Student: The target is a bacterial PIN domain-containing protein: MKPQVYVETSIPSFYYEVRSTPDMVARREWTREWWSNASKNYRLVTSLAVLDELNRGSFPRKTEAVEMLSGLLFVPIEPTIAEIVEVYIQQHLMPKDPVGDALHLALASYHKCDFLLTWNCRHLANANKFGHIRRVNVMLGLYVPTLVTPLELIGAPDDEG

The starting nanobody, numbered sequentially along its chain, is: QVQLQESGGGLVQPGGSLRLSCAASGFSFKFAFMSWVRQAPEKGLEWVSTISFSGGLTYYKDSVKGRFTVSRDNAKNTLYLQMNSLKPEDAAQYYCARVEDVVLPVSVDGLDLRGQGTQVTVSS

The predicted pose of the binder on its target:
């Protein structure tokens, strides 16, 4: 069974990043490297929340970023997910925007995604928050996804000796 | 609870314009896809338009596409419908509705209607 990866908004955004500062180029190239083999190794999912977020943005190559996601499986945003988001915000786990980072974490957790893939290291792929995320998800009876950047997911899962 | 109050209807001539508003309260407006539906006197309820949480996704019934624009202001908990190039067939009672299950938002069966509606009349 392929691991399931929830593809968050920053992934298509950085795939089509046009800025040329070293940190932007590095994230773009790591995203493209991971993506090149992603369908072979993973079951890719996303949601209408990601499309909504991308379409609101104003940036070069937005249309391509949106089209990139058209072939992925879209997980539903069920009413129960709104309750999870409220808890994340009440516990100060995520920023107060109910349709941002809290919603992405709730979707990945509710739909039992093995990974939440993101470049948002302030609020999502932030190792300082992993214990808090685990405690809240366990309290809610939710799966605990591994929150990672593309760079952390490029390597093979096993080494040959 | 949930309250939806439509306004902005009126009498216009063919080709005219109106802007409808829907004031929402009693639920998390920002966490809801919202729709406009309409009902003419001798017809059933008809879906018109749907808008996503932040307005990044909009959907329209084919007969209104290019003439109507749905929008929202989440700071004011208000949904809007800008109606241009109005035709006699657009005359109806217009209602806003909350989408209850955000999977396939273009069906009247999944809509939560609570308001009294606002009347749009198109005549010369």
């Amino acid at each position: 069974m392929k691991p399931q990866v929830y593809v968050e908004t920053s992934i298509p955004s950085f795939y089509y990043e046009v800025r040329s500062t070293p940190d932007m180029v590095a994230r773009r190239e790591w995203t493209r490297e991971w993506w090149s083999n992603a369908s072979k190794n993973y079951r890719l999912v996303t949601s209408l929340a990601v499309l909504d977020e991308l379409n609101r943005g104003s940036f070069p190559r937005k249309t391509e970023a949106v089209e990139m996601l058209s072939g992925l499986l879209f997980v539903p945003i069920e009413p129960t997910i709104a309750e999870i988001v409220e808890v994340y915000i009440q516990q100060h786990l995520m920023p107060k925007d109910p349709v941002g980072d809290a919603l992405h974490l709730a979707l990945a957790s509710y739909h039992k995604c093995d990974f939440l893939l993101t470049w948002n290291c302030r609020h999502l792929a932030n190792a300082n928050k992993f214990g808090h995320i685990r405690r809240v998800n366990v309290m809610l009876g939710l799966y605990v996804p591994t929150l990672v950047t593309p760079l952390e997911l490029i390597g093979a899962p096993d080494d040959e000796g | 609870q949930v309250q939806l109050q439509e306004s902005g209807g009126g009498l216009v001539q063919p080709g005219g314009s109106l802007r409808l508003s829907c004031a929402a309260s009693g639920f998390s407006f920002k966490f809801a896809f919202m729709s406009w539906v309409r009902q003419a006197p001798e017809k059933g309820l008809e879906w018109v338009s749907t808008i996503s949480f932040s307005g990044g996704l909009t959907y329209y019934k084919d007969s209104v596409k290019g003439r109507f624009t749905v929008s929202r202001d989440n700071a004011k908990n208000t949904l809007y419908l800008q109606m241009n190039s109005l035709k006699p067939e657009d005359a109806a009672q217009y209602y806003c509705a909350r989408v209850e299950d955000v999977v396939l938002p273009v069906s009247v069966d999944g809509l939560d209607l609570r308001g009294q509606g606002t009347q749009v009349t198109v005549s010369s």

Tutor: All structures and binding outcomes here are computed predictions, not measurements.

Student: What does E100→A do in the binder's CDR3?

Tutor: E100 only grazes target P79. The substitution gives a predicted gain and becomes the running best. Alanine lightly touches target I77 and P79, which explains little, though removing a negative charge near target E78 may help.

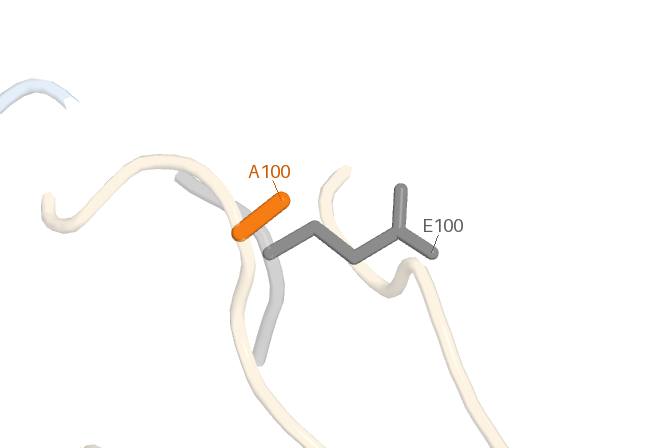
Binder E100→A, with the old side chain gray and the new one orange; target residues, blue in close-ups, are too distant to appear here. In every panel, a dashed line is a polar contact in that particular model; some don't hold up in repeat predictions, and the text doesn't count them.

Student: Keeping A100, what about V102→S?

Tutor: V102 rests against target L48 and I77. Predicted affinity decreases sharply, and the binder has no reliable placement. A small polar serine probably cannot replace valine against these hydrophobic side chains.

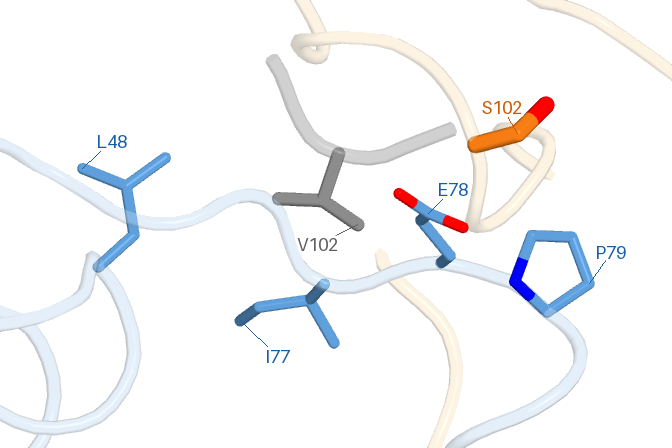
Binder V102→S, laid onto the earlier pose, with target L48, I77, E78 and P79.

Student: And L57→Y in CDR2?

Tutor: L57 lies against L48, L51 and D52 on a target helix. The modelled interaction gets much weaker, leaving no trustworthy pose. Tyrosine may be too bulky or too polar for this spot.

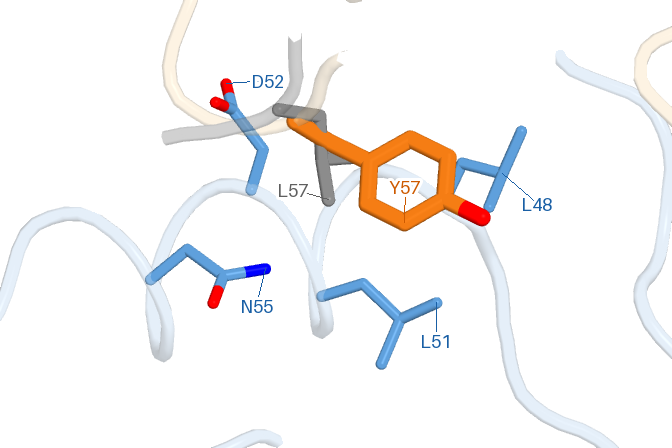
Binder L57→Y beside target L48, L51, D52 and N55.

Student: What happens with F53→L?

Tutor: F53 contacts a hydrophobic patch formed by target I77, V99 and L103. There is a large predicted loss, and the binding position becomes uncertain. Leucine is also hydrophobic, so the ring's shape and reach probably matter.

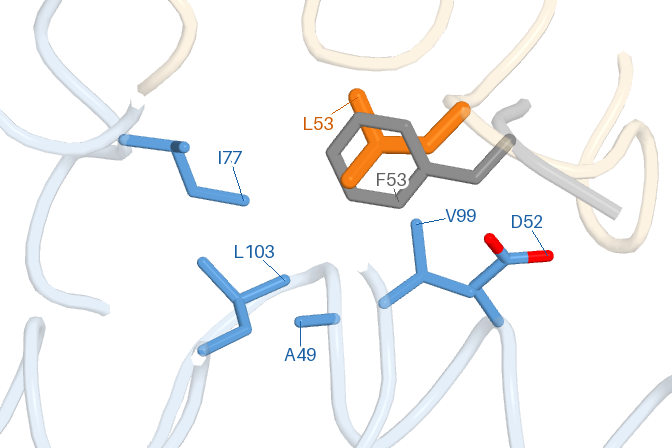
Binder F53→L among target A49, D52, I77, V99 and L103.

Student: How about F31→V in CDR1?

Tutor: F31 touches target I81, A82, V99 and L103. Predicted affinity is about unchanged, so the running best stays. Valine contacts target A82 and P98, binder K30 loses its salt bridge to target D97, and binder D101 approaches the like-charged target E78. Apparently this ring is dispensable.

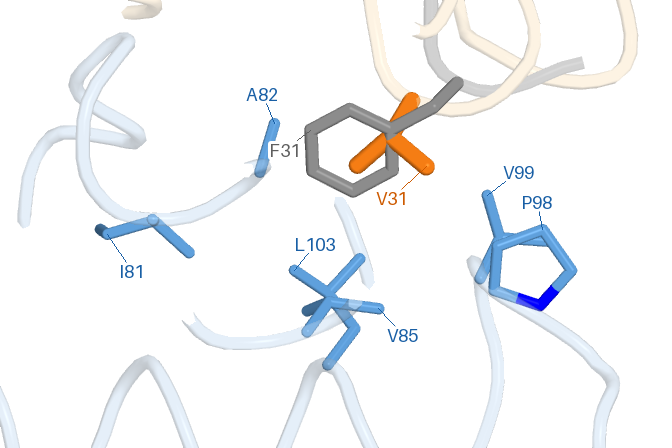
Binder F31→V near target I81, A82, P98, V99 and L103.

Student: What does the pair G55→T/D101→N do?

Tutor: G55 brushes target D52, and D101 brushes target I77, E78 and P79. This variant brings a large predicted loss. T55 finds no stable contact, N101 grazes I77 and E78, and the salt bridge from binder K30 disappears. Either substitution could be responsible.

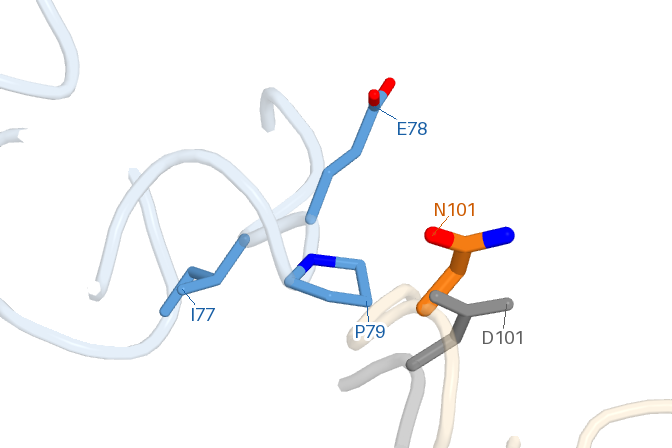
Binder D101→N, from G55→T/D101→N, with target I77, E78 and P79.

Student: And F53→Y?

Tutor: F53 sits against target I77, V99 and L103, and with tyrosine the modelled interaction holds about steady. Y53 keeps those contacts and adds target A49, consistent with an aromatic ring suiting this patch. The running best retains F53.

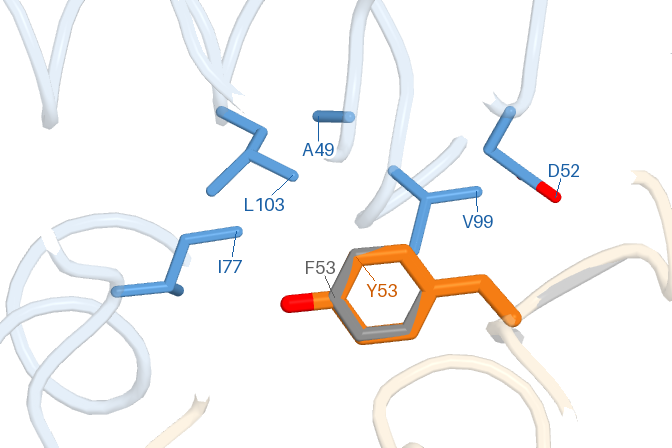
Binder F53→Y among target A49, D52, I77, V99 and L103.

Student: What about L57→H?

Tutor: This replaces the leucine lying on target L48, L51 and D52. Predicted affinity decreases greatly, and no dependable pose emerges. Histidine and tyrosine both bring flat rings with polar groups, so this site seems to prefer an aliphatic side chain.

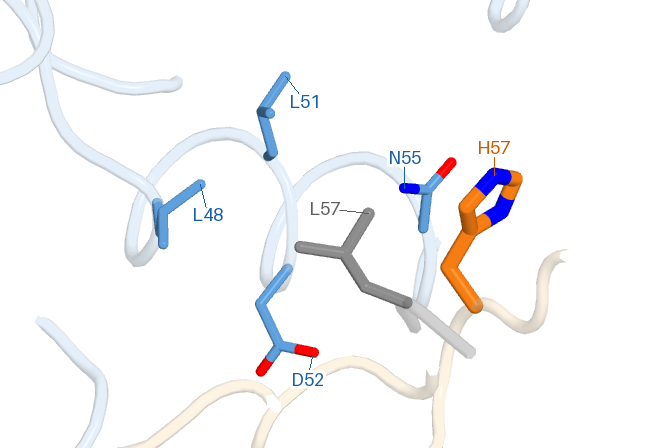
Binder L57→H beside target L48, L51, D52 and N55.

Student: How does G55→R/D101→N fare?

Tutor: Again, G55 grazes target D52, and D101 grazes target I77, E78 and P79. Predicted affinity stays roughly level, and neither substitution is kept. R55 lightly touches D52, while N101 brushes target P76, I77 and E78. Both paired variants contain N101, so the earlier loss points to threonine, whose branching near the backbone may strain the loop.

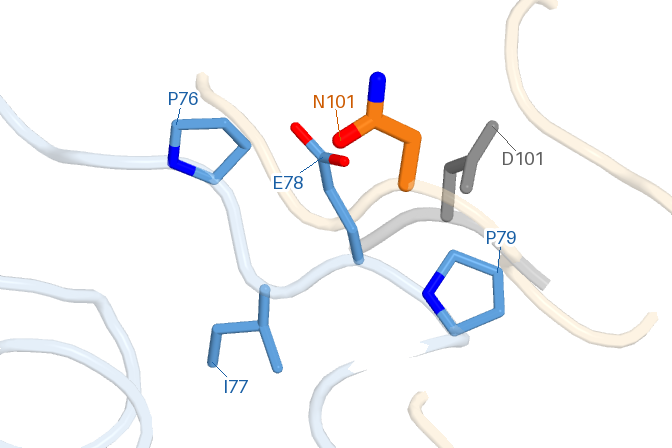
Binder D101→N, from G55→R/D101→N, with target P76, I77, E78 and P79.

Student: What follows from K30→F?

Tutor: K30 forms a salt bridge with target D97 and leans on target P98. The modelled interaction gets weaker. Phenylalanine contacts target P98 and V99, binder L57 gains target N55, and binder L104 loses target L48. The missing charge or the added bulk could be the cause.

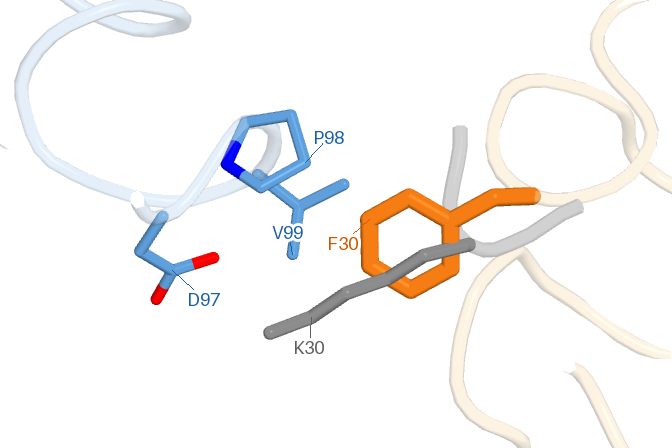
Binder K30→F near target D97, P98 and V99.

Student: And F53→I?

Tutor: Replacing the ring that meets target I77, V99 and L103 gives a predicted loss. I53 leaves that patch, making only a backbone hydrogen bond to target D52. Binder L57 and P105 gain contacts with target N55 and L48 respectively, while binder F31 loses target L103 and binder L104 loses L48. As with leucine, an aliphatic side chain seems a poor substitute for the ring.

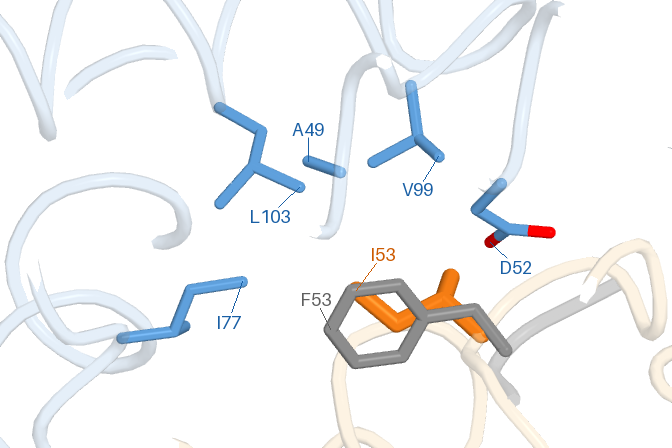
Binder F53→I among target A49, D52, I77, V99 and L103.

Student: What about F53→L/L57→V together?

Tutor: F53 covers target I77, V99 and L103, and L57 covers target L48, L51 and D52. Predicted affinity decreases steeply, with no convincing placement. F53→L alone already does that, so valine's effect cannot be separated.

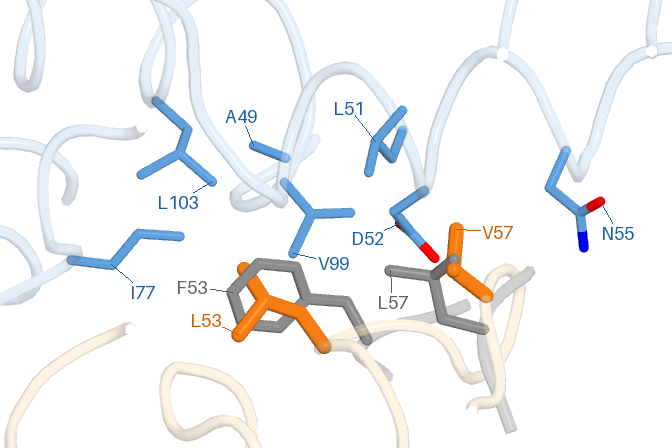
Binder F53→L/L57→V with target A49, L51, D52, I77, V99 and L103.

Student: What does L104→W do in CDR3?

Tutor: L104 rests on target L48. The modelled interaction gets far weaker, and the pose shifts. Tryptophan meets target L51, binder F33 gains target L51 and D52, and binder F53 trades target L103 for L48. The binder also loses K30's salt bridge and G56's backbone hydrogen bond to D52. The large ring probably displaces the binder.

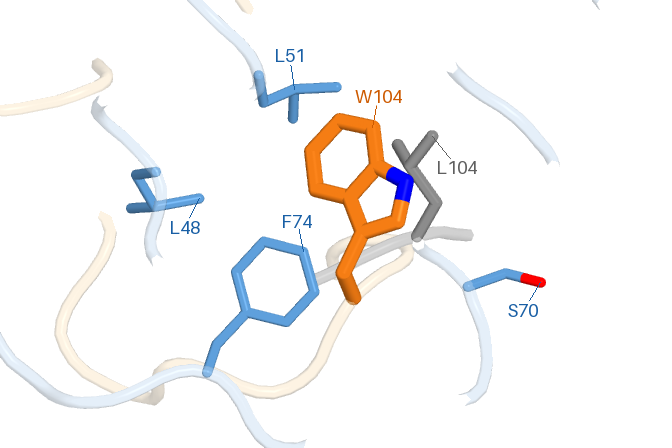
Binder L104→W, with the old binder laid onto the new pose, near target L48, L51, S70 and F74.

Student: And F31→L/A32→Y?

Tutor: F31 contacts target I81, A82, V99 and L103, while A32 has no consistent partner. The result is a large predicted gain, making this the running best. L31 lies against target A82, V85, E86 and P98, and Y32 against A82. Binder S28 gains a hydrogen bond to E86, and binder A100 and D101 settle onto target P79. The pair seems to fit this target helix better, though neither substitution can take sole credit.

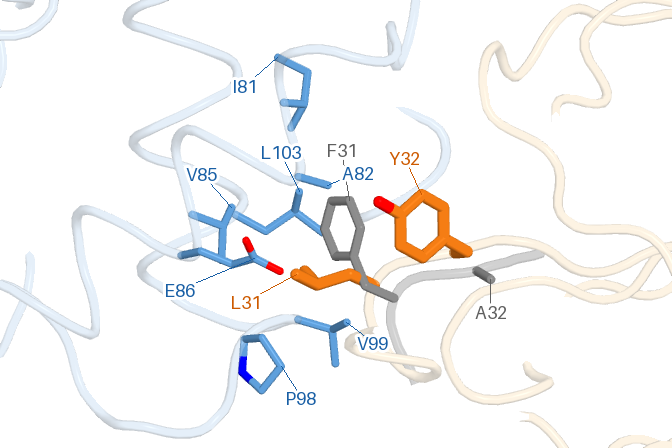
Binder F31→L/A32→Y with target I81, A82, V85, E86, P98, V99 and L103.

Student: From that design, what about Y32→L?

Tutor: Y32 touches target A82. With leucine, predicted affinity decreases markedly. L32 makes no lasting contact, binder A100 and D101 lose their packing against target P79, and binder V102 loses a backbone hydrogen bond with target I77. This suggests that tyrosine both covers A82 and supports CDR3.

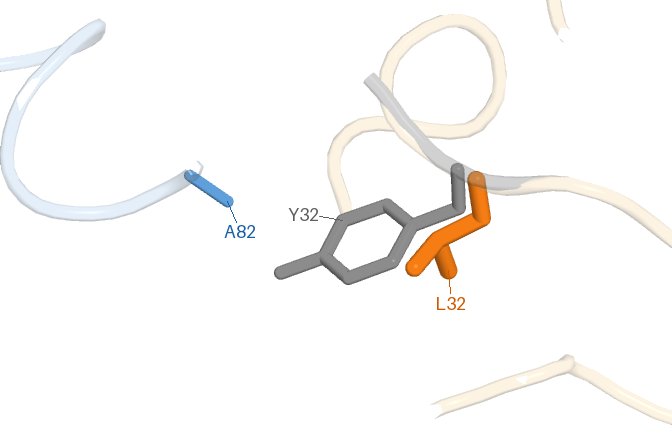
Binder Y32→L beside target A82.

Student: And K30→G?

Tutor: In the running best, K30 pairs with target D97 and contacts target P98 and V99. The modelled interaction gets stronger, and the substitution is kept. Glycine only grazes V99, binder L31 trades P98 for V99, and binder F53 loses V99. The salt bridge thus appears dispensable here. Glycine may let the loop settle where phenylalanine crowds it, although those variants have different neighbouring residues.

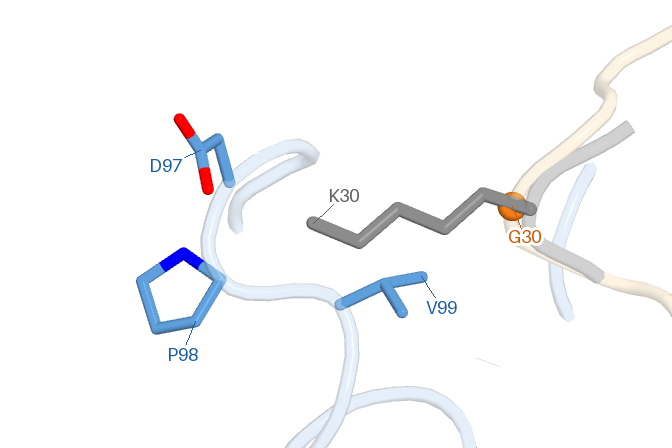
Binder K30→G near target D97, P98 and V99.

Student: Which design is best overall?

Tutor: The one carrying K30→G/F31→L/A32→Y/E100→A, with a large predicted gain over the start and a confidently modelled interface: QVQLQESGGGLVQPGGSLRLSCAASGFSFGLYFMSWVRQAPEKGLEWVSTISFSGGLTYYKDSVKGRFTVSRDNAKNTLYLQMNSLKPEDAAQYYCARVADVVLPVSVDGLDLRGQGTQVTVSS

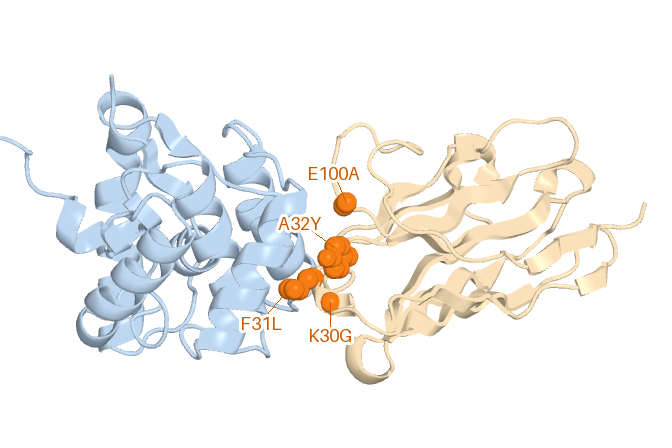
The final complex, with the target pale blue, the binder pale orange and side chains that differ from the start as orange spheres.

Student: So what does this target want from a binder?

Tutor: The predictions favor well-fitted hydrophobic contacts. On the binder, that means an aromatic F or Y at 53 against target A49, I77 and L103, leucines at 57 and 104 against target L48, and valine at 102 against target I77. Binder L31 with Y32 suits the target helix around A82, alongside small residues at 30 and 100.

Hydrogen bonds complete the modelled interface: binder S52, S54, G55 and G56 engage target D52, binder S28 reaches target E86, and the backbone of binder V102 pairs with that of target I77.

The predictions disfavor aliphatic replacements at binder position 53, polar rings at 57, serine at 102, tryptophan at 104, leucine at 32, phenylalanine at 30 and probably threonine at 55.